# A nanobody against a CDI immunity protein, swap by swap

The starting design is a nanobody that lays its CDR3 loop and one framework face across a largely helical patch of its target, a CDI immunity protein domain-containing protein from Gammaproteobacteria.

Target sequence: MKIEDLAFIASKSNNMERDITEYCEQYLCTPPECLNQLTLHVAENYHTGKYSYEFSDEVVNLVFGHMTDDFILDHTVGNTLPEPAFSIYLAFDSGEYQRRSDADTVCPIKKYTDPEIALILEEYKGT

Starting nanobody: QVQLVESGGGLVQPGGSLRLSCAASGFTLSDYWVNWYRQVPGQGLEWVTSIYTDGSTRYADSVKGRFTVSRDNPKSTVSLQMNSLKPEDTGVYYCMAKDASNYRDHHWGQGTQVTVSS

Modelled complex:
Amino acid sequence: MKIEDLAFIASKSNNMERDITEYCEQYLCTPPECLNQLTLHVAENYHTGKYSYEFSDEVVNLVFGHMTDDFILDHTVGNTLPEPAFSIYLAFDSGEYQRRSDADTVCPIKKYTDPEIALILEEYKGT
Amino acid sequence: QVQLVESGGGLVQPGGSLRLSCAASGFTLSDYWVNWYRQVPGQGLEWVTSIYTDGSTRYADSVKGRFTVSRDNPKSTVSLQMNSLKPEDTGVYYCMAKDASNYRDHHWGQGTQVTVSS
């Protein structure tokens, strides 16, 4: 199973625990590492225009649902949510709604999601 | 309108107690797992406790024996009783409701500040 296949599964499924487990067994990584790799893959392909906002947001919303599972938290230091997976989720979440403080013509994706994704990708370049 | 609101935070001395509440409106809280998290500025978001739809609970080791989570489905609330508070418990506490059958369906509260200081 490749990371692209895992992203597609995440966009369609309501629960991907088995798929995370299978990926981790195949690549000898921990569940938090799997979520970090998946969200970085999504962020990179969103940034280049290969993935839409809608597809990317669907994936990271399911990933967020799993960040709080026991099988994820048992592999994290101090029970903290995995990074950069959580920051990537927040970046996409910030694009989901219009703020009262912004003019009606402001696109929340362009104002909030895009700059944050670019910053995260610069920080995690080459990982 | 879907809403999840935390309350009950405040300033307390070490060894004191607080009771946090998480109140839901616009959705059926009884179908949701409810998690509590906390955050200190500049640090990651830490999981504190979970309460499941069947009423079972889980706690982070750092709070076991001191914190008790409970749910009151008729009132659409979850409560977090925090006893024997320590300065390390200081942070913003968030509740989050996650649909047990669709992990994409989740709601966050806005958070409530807990400060444990002499």

Numbering is sequential along each chain, with no antibody scheme. In CDR3, Y103 lies against target G65, H66 and D69, R104 forms a salt bridge with target E58, and H106 meets target N61, F64 and Y89. Framework residues L45 and W47 make backbone hydrogen bonds to target L81 and N79, while R58 in CDR2 pairs with target D70.

Every structure and binding outcome here is computed, and nothing has been measured.

## CDR3 and the neighbouring acidic patch

The first variant, S101E/Y103W, is predicted to be beneficial and becomes the best design so far. The larger ring of W103 still covers target G65 and H66, and meets T68 instead of D69. E101 finds no lasting partner, so the tryptophan is the likelier contributor, though the swaps are not tested separately.

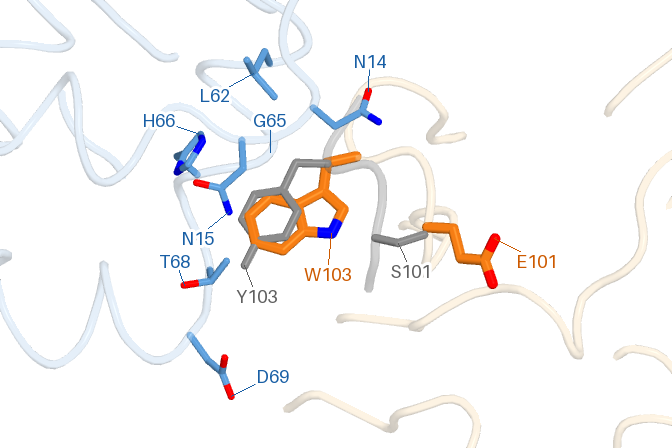
Y103W and S101E near target N14, G65, H66 and T68, with old side chains gray, new ones orange and target residues blue. Throughout, dashed lines are the polar contacts of just the one model drawn; the text follows the consensus of the predictions, so the two can differ.

Adding Y52R/K98R/R104H is expected to enhance affinity, and all three carry forward. Where Y52 hydrogen-bonded to target D69, R52 forms salt bridges with both D69 and D70, a plausible gain from matching charges. R98 keeps the bond to the target's G65 backbone. H104 gives up the salt bridge but still bonds to the backbone of target A10, S13 and E58.

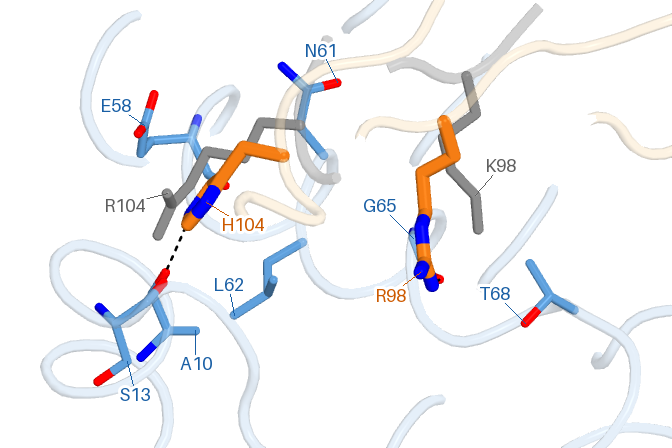
R104H and K98R with target A10, S13, E58 and G65.

For W103Y/H104T/H106N, the predicted effect is negative. Y103 does not reach target E17, T104 loses the histidine's bonds to the target backbone, and N106 keeps target F64 but releases N61 and Y89. The smaller side chains seem to fill this surface less well.

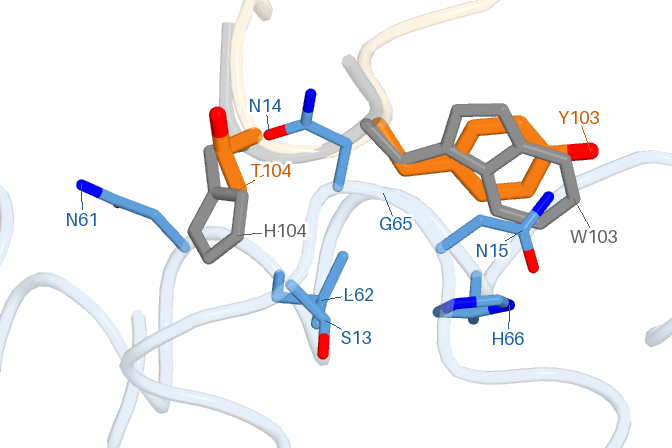
W103Y and H104T beside target N14, L62, G65 and H66.

M96F/H106S is predicted to be deleterious. F96 rests against target F64 just as the methionine did, whereas S106 only grazes target Y89. Losing the histidine's ring contacts and hydrogen bond is the more visible explanation.

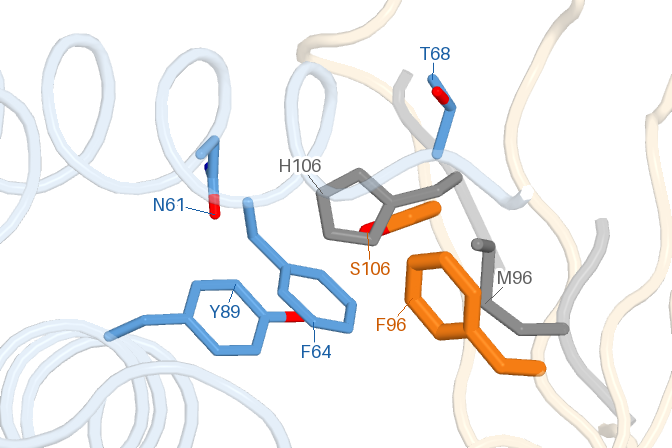
H106S and M96F near target N61, F64 and Y89.

R52S/Y59W/E101D is expected to reduce affinity. Short, uncharged S52 forfeits the salt bridges to target D69 and D70. Binder positions 59 and 101 stay at the fringe of the interface, which points to the missing arginine.

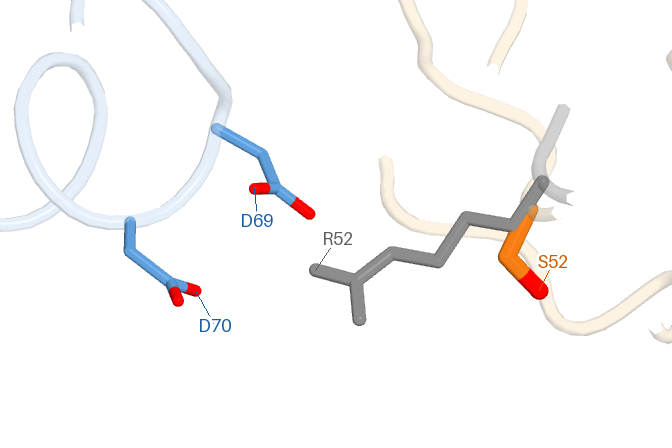
R52S opposite target D69 and D70.

The combination W103Y/H104R/H106N is predicted to be damaging. R104 preserves the bonds to the target backbone and regains the salt bridge with target E58. That apparently cannot offset the contacts lost with target E17, L62 and Y89.

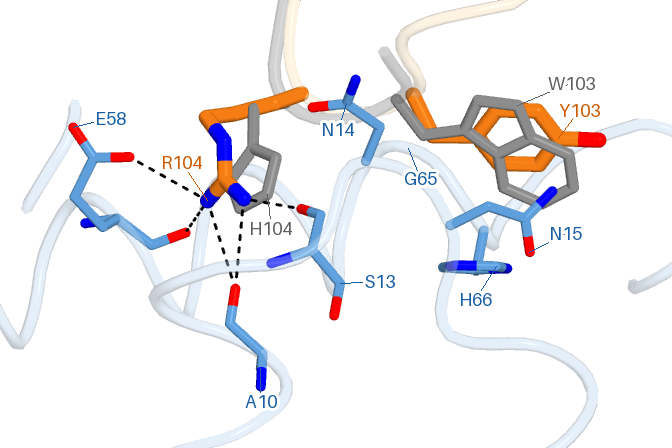
H104R and W103Y with target A10, S13, N14, E58 and H66.

With R52K/W103Y/H106N, affinity is expected to fall. K52 pairs with target D70 alone, and N106 makes no stable contact. Y103 gains a hydrogen bond to target D69, but framework L45 loses its hold on target L81, suggesting a disturbance beyond the swapped positions.

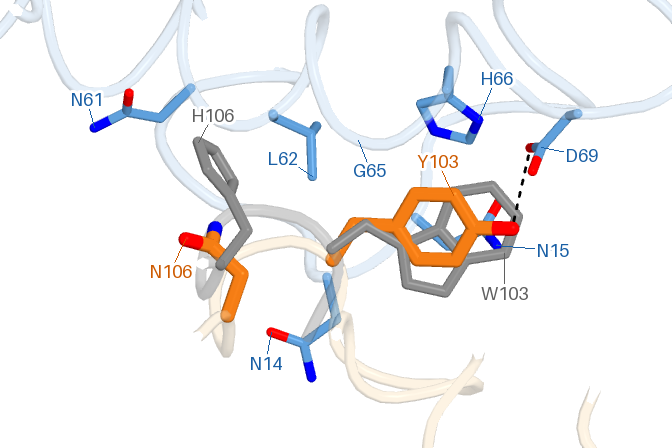
W103Y and H106N near target N14, N61, H66 and D69.

## CDR2 and the loops around it

S50D/R58S has a negative predicted effect. S50 touched target D69, and R58 lay along target D69 and L73 while pairing with D70; neither replacement keeps a steady contact. Removing a positive charge and adding a negative one probably suits this acidic patch poorly.

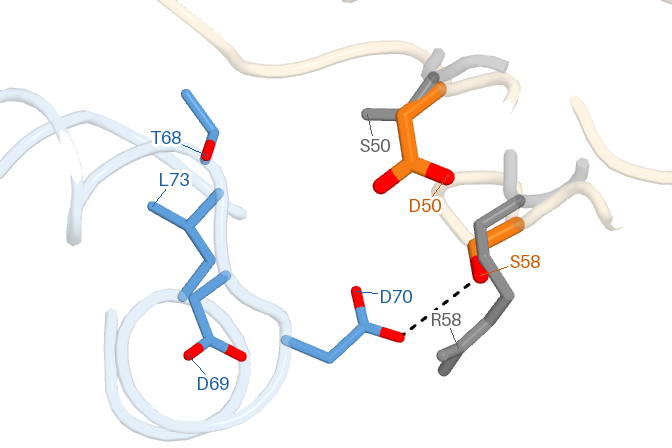
R58S and S50D beside target D69, D70 and L73.

W103Y/H106N, with no third swap, is predicted to be deleterious. Y103 trades target E17 for L62 and D69, N106 disengages, and the backbone bond between binder L45 and target L81 disappears. Since this pair is costly by itself, the earlier variants containing it say little about their third swaps.

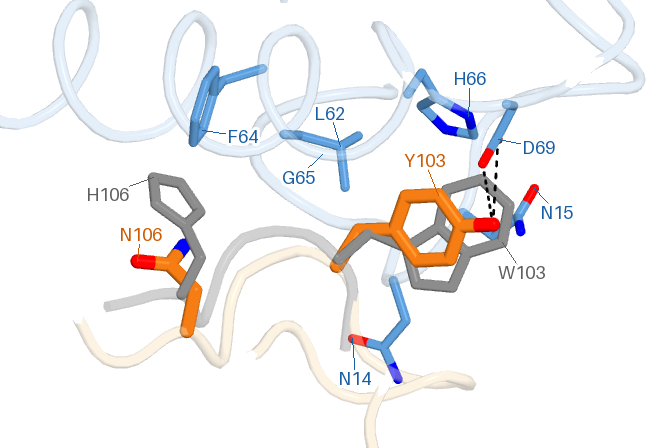
W103Y and H106N among target L62, F64, H66 and D69.

W33Y/S50G is predicted to be advantageous and joins the best design so far. Y33 only brushes target D69, and G50 gives up the serine's contact with it. The gains appear nearby: N35 bonds to the backbone of target D69, and R98 to target T68. Smaller residues may let their neighbours settle closer.

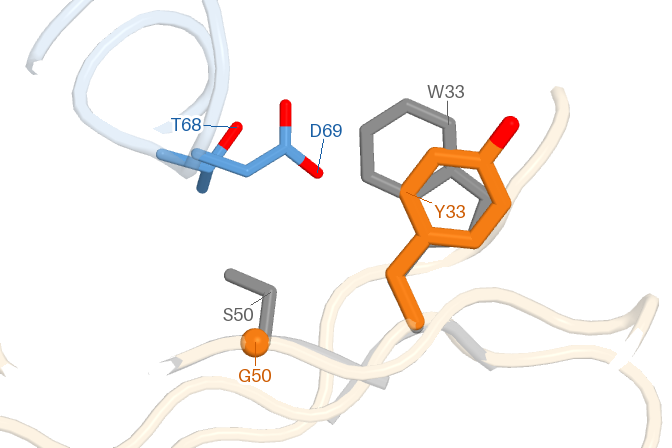
W33Y and S50G next to target T68 and D69.

Against that updated design, Y59W/N102R is predicted to be neutral and is not kept. The two positions only skim target L73 and N14, before and after. H104 loses its bonds to the backbone of target A10 and E58 without an evident penalty.

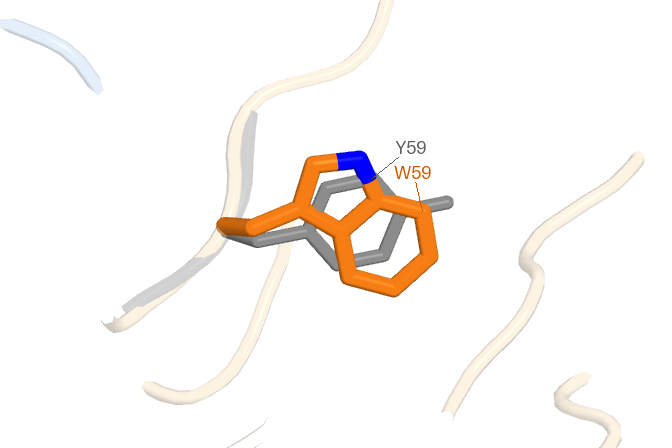
Y59W, with no target residue close enough to be drawn.

## The middle of the interface and its flanks

R52I/R98L/E101Q is expected to reduce affinity sharply. I52 loses the salt bridges to target D69 and D70. L98 still touches target G65, but its hydrocarbon side chain cannot hydrogen-bond to that residue or to target T68. A new backbone bond from Q101 to target N14 seems small compensation for these polar contacts.

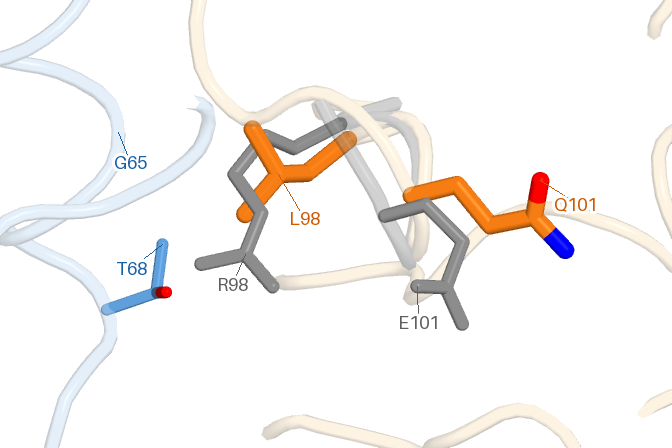
R98L and E101Q with target G65 and T68.

The predicted effect of R58W/R98N is strongly negative. W58 covers the same target residues as the arginine, D69, D70 and L73, but without the salt bridge. The shorter N98 hardly reaches target G65 and loses the hydrogen bonds to it and to target T68. Both charge and reach may matter.

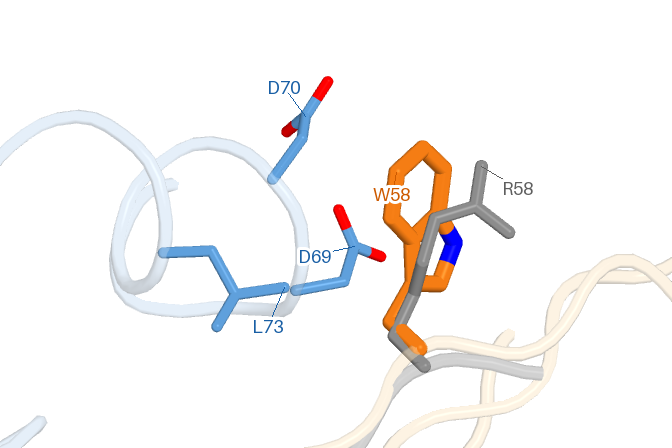
R58W against target D69, D70 and L73.

R98W/W103Y/H104T is predicted to be severely damaging. W98 leans on target T68 without the arginine's hydrogen bonds, Y103 loses target E17, and T104 drops the bonds to target A10, S13 and E58 while gaining a backbone bond to N61. Binder N35 and Y37 also lose bonds to the target backbone, so the cost may be widely shared.

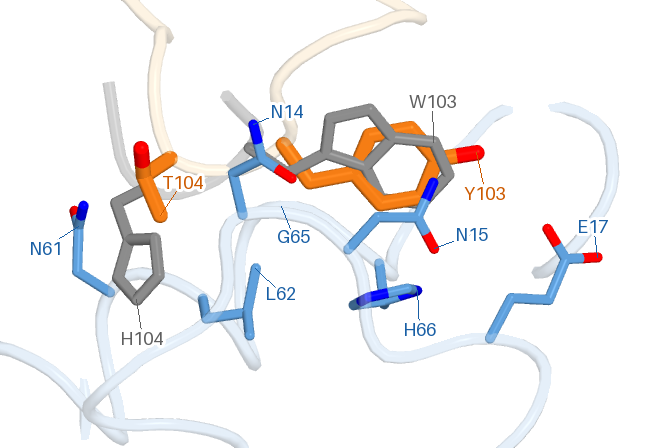
W103Y and H104T near target E17, N61, L62 and H66.

Restoring three starting residues with R98K/E101S/W103Y is predicted to be highly deleterious. The local contacts do not explain so large a drop: K98 keeps the arginine's partners and adds a salt bridge to target D69, while Y103 trades target N15 and E17 for D69. One clue is that binder N35 and Y37 again lose their bonds to the target backbone.

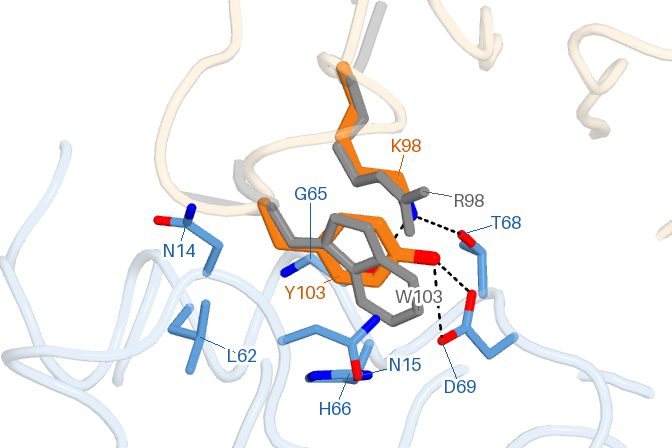
W103Y and R98K with target N15, G65, T68 and D69.

N35S/H104K is predicted to be tolerated, with no clear gain, so it is not carried forward. S35 hydrogen-bonds to target T68 in place of the D69 backbone. K104 bonds to the backbone of target A10, S11 and S13 and pairs with E58, apparently filling much the same role as the histidine.

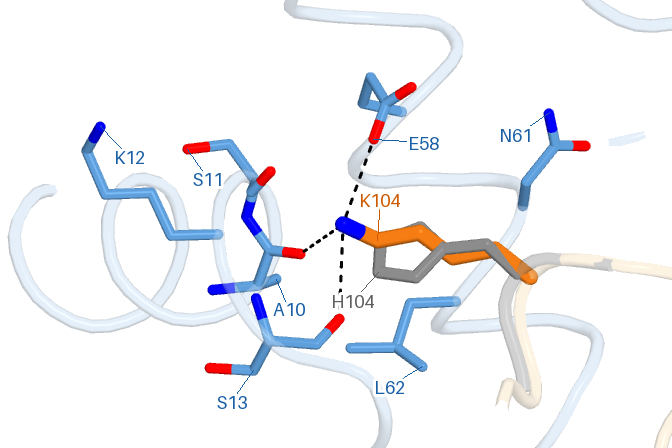
H104K beside target A10, S11, S13 and E58.

## What the target wants from a binder

The best design overall carries W33Y/S50G/Y52R/K98R/S101E/Y103W/R104H. It is predicted to bind far better than the start, with a confidently modelled interface.

Final nanobody: QVQLVESGGGLVQPGGSLRLSCAASGFTLSDYYVNWYRQVPGQGLEWVTGIRTDGSTRYADSVKGRFTVSRDNPKSTVSLQMNSLKPEDTGVYYCMARDAENWHDHHWGQGTQVTVSS

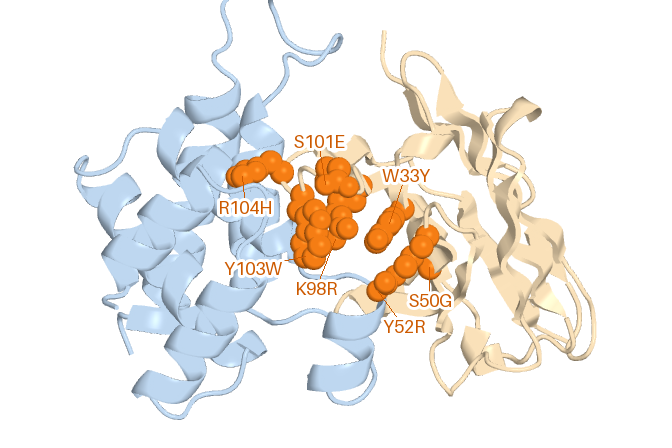
The whole final complex, with the target pale blue, the binder pale orange and side chains that differ from the start as orange spheres.

The predictions favor long, positive side chains facing target D69 and D70, supplied by binder R52 and R58, with the smaller Y33 and G50 nearby. In CDR3 they favor arginine at 98 to hydrogen-bond with target G65 and T68, tryptophan at 103 to span target N15, E17, G65 and H66, and histidine at 106 against target F64 and Y89. Binder position 104 appears to need a hydrogen-bond donor that reaches the target backbone around A10 and S13, such as histidine or lysine. Framework Y37, L45, W47 and W108 supply much of the remaining contact, though no variant tests them.

Because the swaps come in groups, each of these preferences is an inference. Together, the predictions argue against stripping positive charge from CDR2, replacing R98, or shrinking the side chains at binder positions 103 and 106. Extra bulk at the binder's peripheral positions 59 and 102 brings no predicted benefit.